# Fitting an antibody to an EfeO-type cupredoxin-like protein

How can an antibody hold a surface where acids, lysines and histidines lie close together? Burying polar groups strips away their water, a cost that hydrogen bonds, salt bridges and close packing must repay. This site, a mix of strands and loops, belongs to an EfeO-type cupredoxin-like domain-containing protein from unclassified Elusimicrobiota.

Target sequence, possibly a single domain: MNKLWVFFAVLLTVNLANAADMEFTVVAIESEGAKFWIPGSLIVKKGSKVKINRVNAIKSEPNTHGYAIDEFGIKQVIARGEPKAVTFTADKTGLFAIYCHQHPKHIGGQLLVIDK

Starting antibody Fv: VH: DVQLQESGPSLVKPSQTLSLTCSVTGDSITRNSWSWIRKFPGNRLEYMGYVLTDGDALYNPSLKSRISITRDTSKNQYYLDLNSVTTEDTATYYCANLELDYWGQGTLVTVSA VL: DIVLTQSPATLSVTPGNSVSLSCRASQSVAKQLHWYQQKSHESPRLLIKFINKLESGIPSRFSGSGSGTDFTLSINSVETEDFGMYFCQQDKKGKYTFGGGTKLEIK

Backbone model:
């Protein structure tokens, strides 16, 4: 058995270990004085184990931005250069706000959990 | 570690403005939002409001006409002003971070003629 | 406004026994329910966030449970240092309210 075949089998096992999860990366940016997450809205299936990587690329001060989804107990402050991940199970259907809990008046987004 | 400390008068007369200062050390106040909470005699807690990361504020609707929360980023301080106080505003006043896991020691303010 | 109702108002317990403290919300607070302890002459201390996530340095005899509108703080084998006030707090959509508190006292 050569190295390429073993390498292919290892890649398959890594993919199978990751197959139960949905993974997103969202980036905080600033445009015309507004701070927001991009992508601002996410769609997942009910029952999915979801991972959201938050990266803050805001250049101005203050260089923090909040990421909150109340219905799933997500509420974290993300500073520039200090990325954070969160994992949760999307165990209920609906449309849920994604917002900055440090400044709730800012433009927010949505998490849509569909039944299939 | 973040530390917060309240300062201001311990006695205020009715109809006056109650003014308190929260001094923050261990973090810049621009990196978070910052709260005022009070505890009445009888152990009831009331969330009063918070100053936002851009210096705007959100208030408990029951206080909206009387409350102002502001900050001075150069002093790393934020402030509570409560106008037109009555004896019912007698309480221990706390400052805290947005997450409410770091609190000041509290300062008792008595409203009395 | 979301009202949090705590019961009982006072709970007397002999050290070594277990207790449960109730917090009921007037509408769903989702997972945005947190528990605080306040001893005499001290500031409130965060015990549990997001229903059941124990804060660092809090003894494992504390636990939280519940969902939506009905929540419980449990203390397994109460110790003498546990006596004091307990408050629930919610912050759904950046709007903060506290419960009326439960006083835990020695029986």

Every structure and outcome here is computed, with no binding measured. Antibody residues are marked VH or VL and numbered sequentially along each chain. Each mutant is built on, and compared with, the best design so far.

## VH A57E and VL A30N

VH A57 has no lasting target contact, while VL A30 rests against target D70 and E71. What happens when both become larger and polar?

Prediction: The pair is expected to reduce affinity sharply. No reliable binding pose emerges, so contacts cannot explain the loss, and the starting design stays.

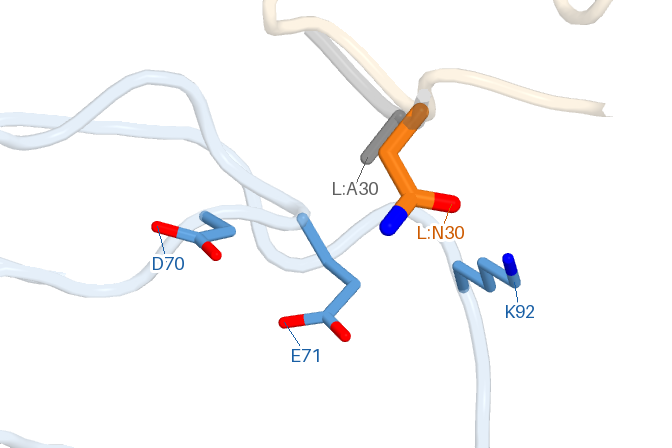
VL A30N near target D70, E71 and K92, with the old side chain gray, the new one orange and target residues blue. In every panel, a dashed line is a polar contact in that particular model; a bond that most other predictions lack is treated as absent in the text.

## VL K92Y and VL K93R

In CDR-L3, VL K92 lies against target D70, and the VL K93 backbone hydrogen-bonds to target D70 and Y99. How do tyrosine and arginine compare?

Prediction: This mutant is expected to enhance affinity, and both substitutions carry forward. VL Y92 keeps the D70 contact and hydrogen-bonds to target E71. VL R93 forms a salt bridge with E71 and lies against target Y99. Engaging this second acid probably helps, though the two contributions cannot be separated.

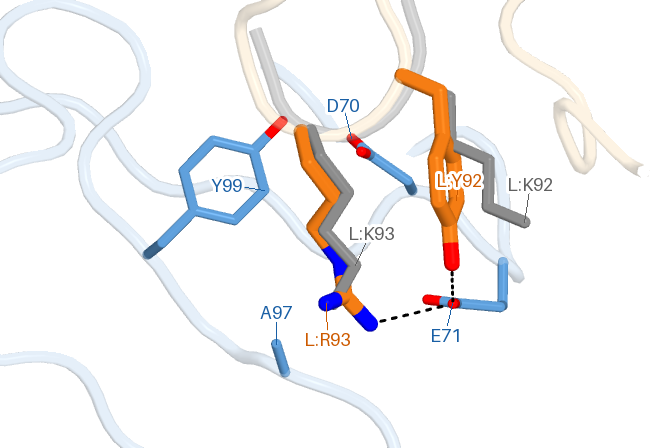
VL K93R and K92Y with target D70, E71, A97 and Y99.

## VH L52Y and VL Q32M

VH L52 touches target H103, while VL Q32 hydrogen-bonds to target K75 and the D70 backbone. What do an aromatic ring and a nonpolar chain offer?

Prediction: Together they are expected to enhance affinity, and both are kept. VH Y52 spans target Q102, H103 and P104, and VL M32 lies across target D70, G73 and K75. Target D70 gains a backbone hydrogen bond with VL K31 and a salt bridge with VL R93. These gains apparently outweigh the lost glutamine bonds and VH R31's release of target N63 and T64.

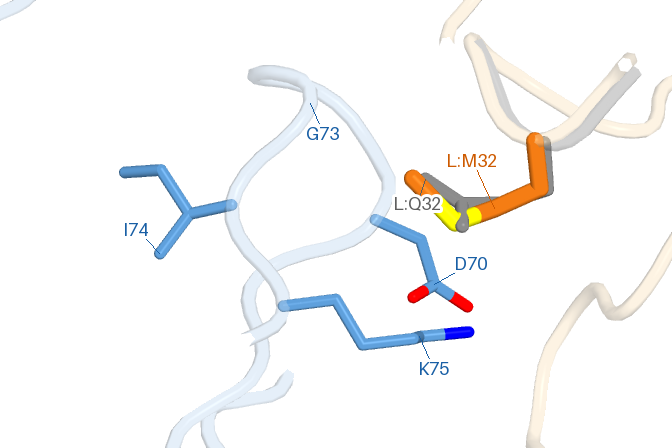
VL Q32M with target D70, G73, I74 and K75.

## VL M32R and VL D91Y

VL M32 covers target D70, G73 and K75, and VL D91 binds K75 through both its backbone and a salt bridge. How do arginine and tyrosine fare?

Prediction: A steep drop in affinity is expected, and neither is adopted. There is no dependable pose to inspect, but removing an acid and adding a positive charge beside target K75 may be unfavorable.

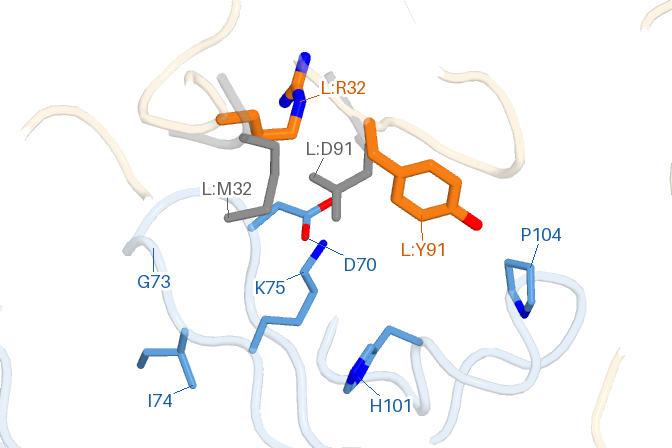
VL M32R and D91Y with target D70, G73, K75 and H101.

## VH Y52A and VL D91Q

VH Y52 spans target Q102 to P104, and VL D91 pairs with target K75. What follows from shrinking one and neutralizing the other?

Prediction: The substitutions are expected to reduce affinity greatly and are dropped. VH A52 reaches only H103, and VL Q91 keeps the backbone bond without the salt bridge. Either loss could be responsible.

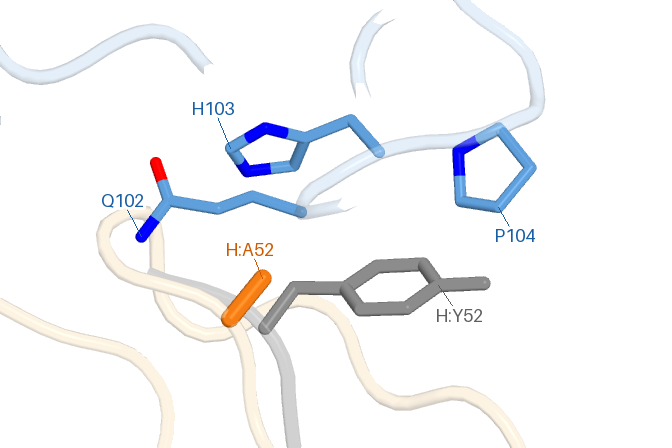
VH Y52A with target Q102, H103 and P104.

## VH S33Q and VL A30H

VH S33 hydrogen-bonds to the target Q102 backbone, and VL A30 touches target D70 and E71. What do longer polar side chains do?

Prediction: Expected affinity falls sharply, so neither stays. VH Q33 keeps its bond, but VH N32 and L98 lose contact with Q102. VL H30 touches only E71, and the backbone bond between VL K31 and D70 disappears. The added bulk may displace neighbors.

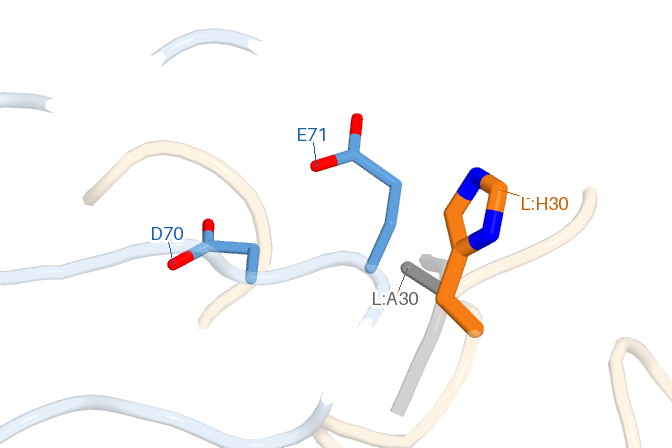
VL A30H with target D70 and E71.

## VL F50E and VL D91Y

VL F50 rests on target G73 and K75, and VL D91 forms a salt bridge with that lysine. Can acid and aromatic ring trade places?

Prediction: The exchange is expected to reduce affinity severely and is set aside. VL E50 only grazes G73, while VL Y91 lies against K75 without pairing its charge. Target D70 also loses bonds to VL K31 and R93. An acid's placement seems to matter more than its mere presence.

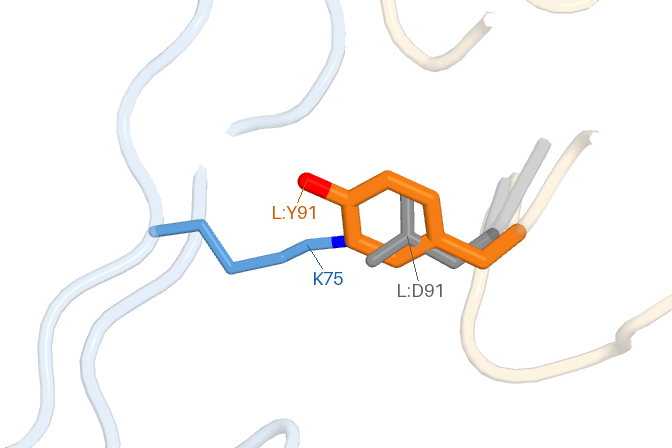
VL D91Y with target K75.

## VL M32L and VL R93G

VL M32 touches target D70, G73 and K75, while VL R93 bridges target D70 and E71 and contacts Y99. What do leucine and glycine change?

Prediction: This mutant is expected to reduce affinity and is not kept. VL L32 misses G73, and VL G93 retains only the backbone bond to D70. Losing two salt bridges is a plausible cause, though leucine may contribute.

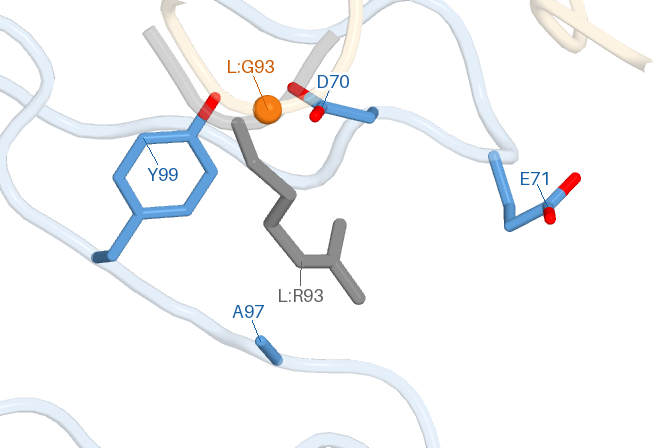
VL R93G with target D70, E71, A97 and Y99.

## VH N32S and VH L98Y

VH N32 hydrogen-bonds to target Q102, and VH L98 in CDR-H3 sits against target H101 and Q102. How does a smaller residue paired with a larger one perform?

Prediction: Lower affinity is expected, and both are discarded. VH Y98 gains a hydrogen bond to the H101 backbone but leaves Q102, which VH S32 scarcely reaches. Several VL contacts also vanish, suggesting that the new bond comes at a cost to the overall fit.

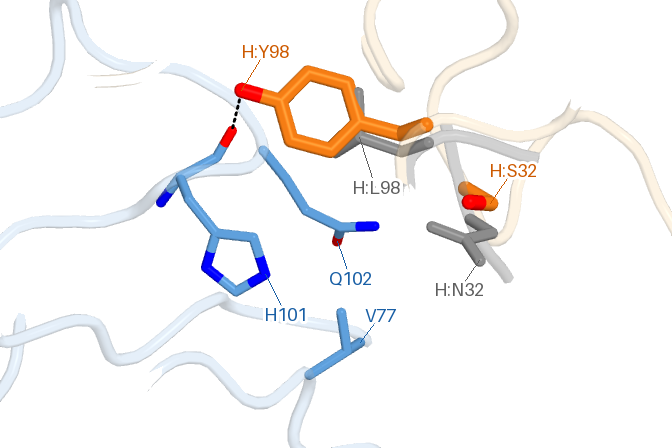
VH L98Y and N32S with target V77, H101 and Q102.

## VH Y52H and VL Y92E

VH Y52 covers target Q102 to P104, while VL Y92 touches target D70 and hydrogen-bonds to E71. What happens when both tyrosines are replaced?

Prediction: The pair is expected to reduce affinity, so the tyrosines stay. VH H52 hydrogen-bonds to Q102 but loses P104. VL E92 puts a negative charge beside both target acids, probably causing repulsion.

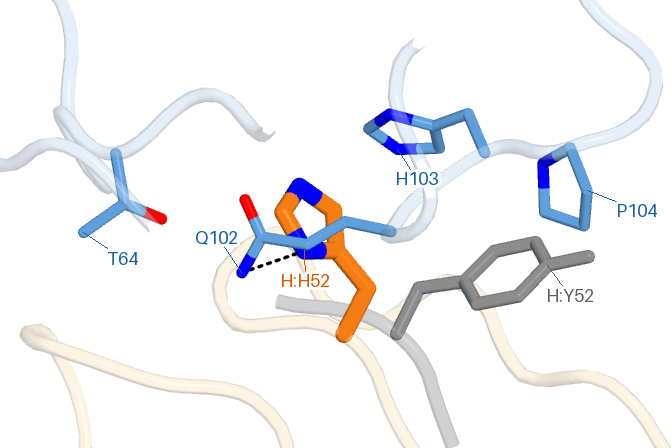
VH Y52H with target T64, Q102, H103 and P104.

## VL A30G and VL G94N

VL A30 touches target D70 and E71, while VL G94 only brushes target K75 and Y99. What comes of removing one side chain and adding another?

Prediction: These substitutions are expected to enhance affinity, and both carry forward. VL G30 eases away from the acids, while VL N94 lies against target H101 and hydrogen-bonds to its backbone. VH Y52 and L98 lose contact with target Q102, but VH R31 gains a backbone bond there. The new H101 contact may explain the gain, though glycine could also help.

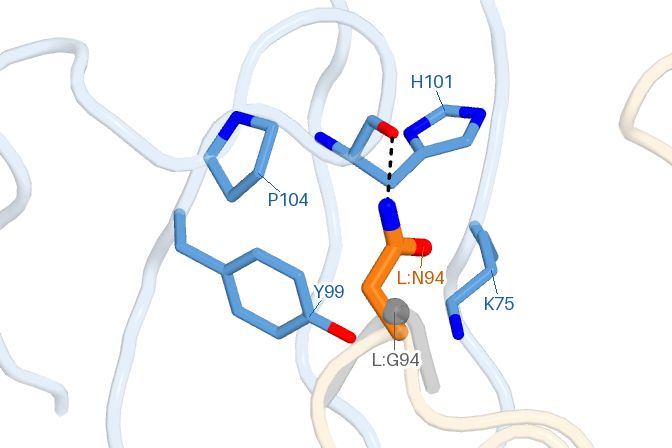
VL G94N with target K75, Y99, H101 and P104.

## VH L58E and VL K53E

Neither VH L58 nor VL K53 consistently touches the target in the best design so far. Do two glutamates make a difference?

Prediction: Affinity is expected to stay about the same, and neither is adopted. Neither glutamate finds a steady partner, which probably explains the indifference.

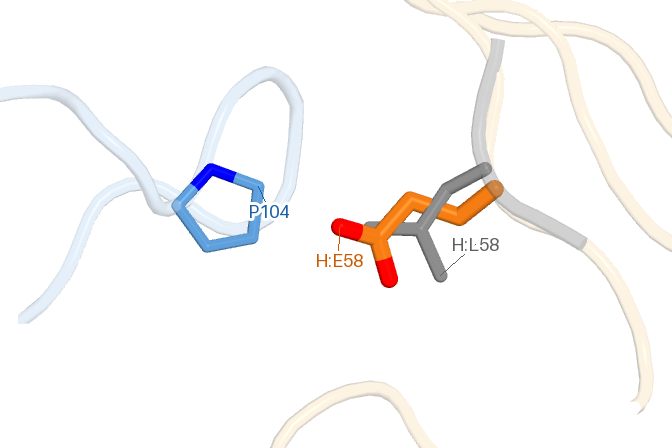
VH L58E near target P104.

## VL G30P and VL D91G

VL G30 skims target D70 and E71, and VL D91 pairs with target K75. What is the effect of stiffening one loop and loosening another?

Prediction: The mutant is expected to reduce affinity and is dropped. VL P30 touches E71, while VL G91 keeps only its backbone bond. VL N94 now hydrogen-bonds to K75, apparently too little to offset the missing salt bridge and lost hydrogen bonds to target D70, Q102 and H103.

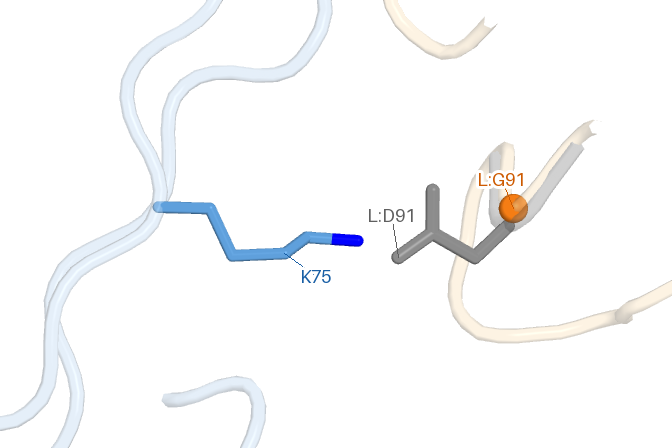
VL D91G with target K75.

## VH E99D and VL D91T

VH E99 lightly touches target V77 and H101, while VL D91 pairs with target K75. How do a shorter acid and a neutral hydroxyl compare?

Prediction: Expected affinity declines, and the best design so far stands. VH D99 only brushes H101, and VL T91 keeps the backbone bond but cannot form the salt bridge. That loss is the likelier cause, consistent with the other mutants at VL 91.

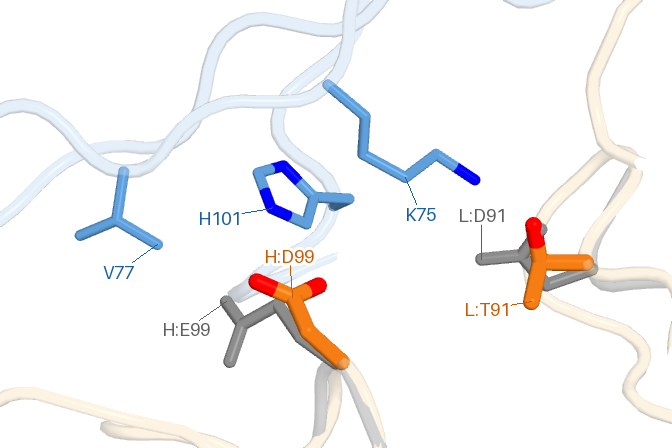
VL D91T and VH E99D with target K75, V77 and H101.

## VL M32T and VL R93K

VL M32 spans target D70, G73 and K75, and VL R93 bridges target D70 and E71. What changes with threonine and lysine?

Prediction: Little change in affinity is expected, so neither is kept. VL K93 preserves both salt bridges. VL T32 touches only D70, while VL Y92 gains packing against E71. Methionine thus seems replaceable in this setting, and lysine can apparently supply the positive charge.

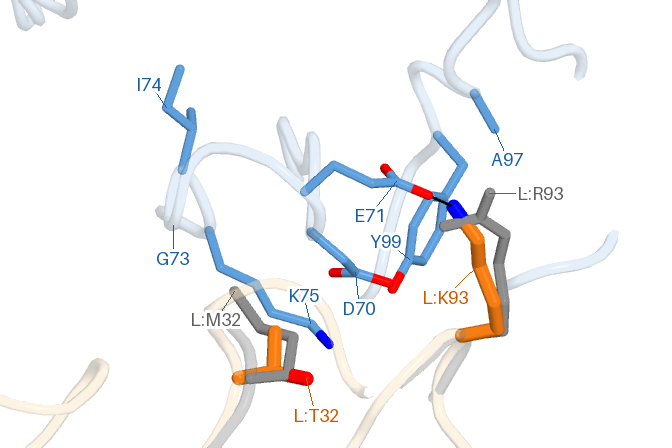
VL R93K and M32T with target D70, E71, G73 and K75.

## VH E99P and VL G30P

VH E99 grazes target V77 and H101, and VL G30 grazes target D70 and E71. What do two prolines do?

Prediction: They are expected to reduce affinity sharply and are not adopted. VL P30 touches E71, but VH P99 makes no lasting contact. VH L98 leaves H101, and backbone bonds from VH R31 to target Q102 and VL K31 to D70 disappear. Proline's restricted backbone may distort either loop.

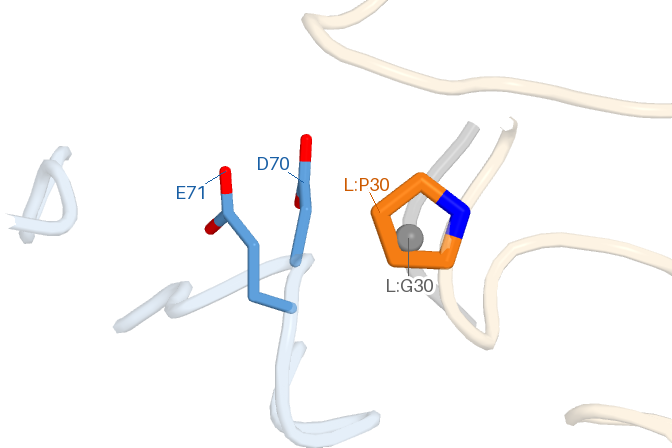
VL G30P with target D70 and E71.

## What this target wants from a binder

The best design overall carries VH L52Y and VL A30G, Q32M, K92Y, K93R and G94N. It has a confidently modelled interface and is expected to bind far more strongly than the starting antibody.

Final sequence: VH: DVQLQESGPSLVKPSQTLSLTCSVTGDSITRNSWSWIRKFPGNRLEYMGYVYTDGDALYNPSLKSRISITRDTSKNQYYLDLNSVTTEDTATYYCANLELDYWGQGTLVTVSA VL: DIVLTQSPATLSVTPGNSVSLSCRASQSVGKMLHWYQQKSHESPRLLIKFINKLESGIPSRFSGSGSGTDFTLSINSVETEDFGMYFCQQDYRNKYTFGGGTKLEIK

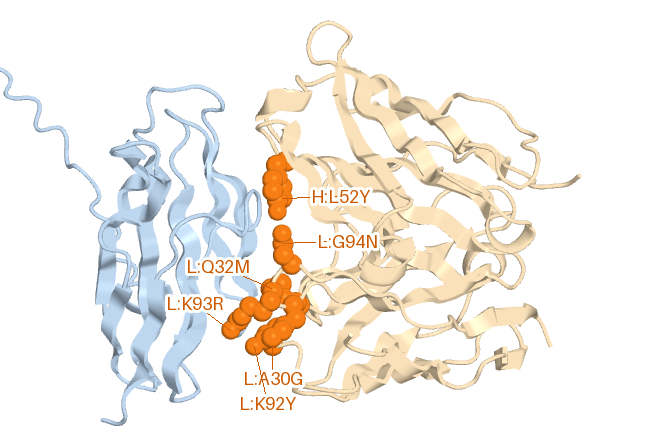
The final complex, with the target pale blue, the antibody pale orange and side chains that differ from the start shown as orange spheres.

The predictions favor a CDR-L3 that complements the target's charges: aspartate at VL 91 for target K75, tyrosine at VL 92 and a positive residue at VL 93 for target D70 and E71. Asparagine at VL 94 extends the interface to target H101.

Around this core, they favor tyrosine at VH 52 over target H103 and P104, leucine at VH 98 against H101, and phenylalanine at VL 50 over target G73 and K75. Methionine fits at VL 32, though threonine appears tolerable. VH R31, S33 and D54 supply polar links to target E82, Q102 and H103, respectively.

Because substitutions come in pairs, individual effects remain inferences. Still, the predictions favor keeping VL 30 small, with room for the neighboring VL K31 backbone to meet target D70. They argue against prolines at VL 30 or VH 99, an acid at VL 92 and, most consistently, giving up the salt bridge to target K75.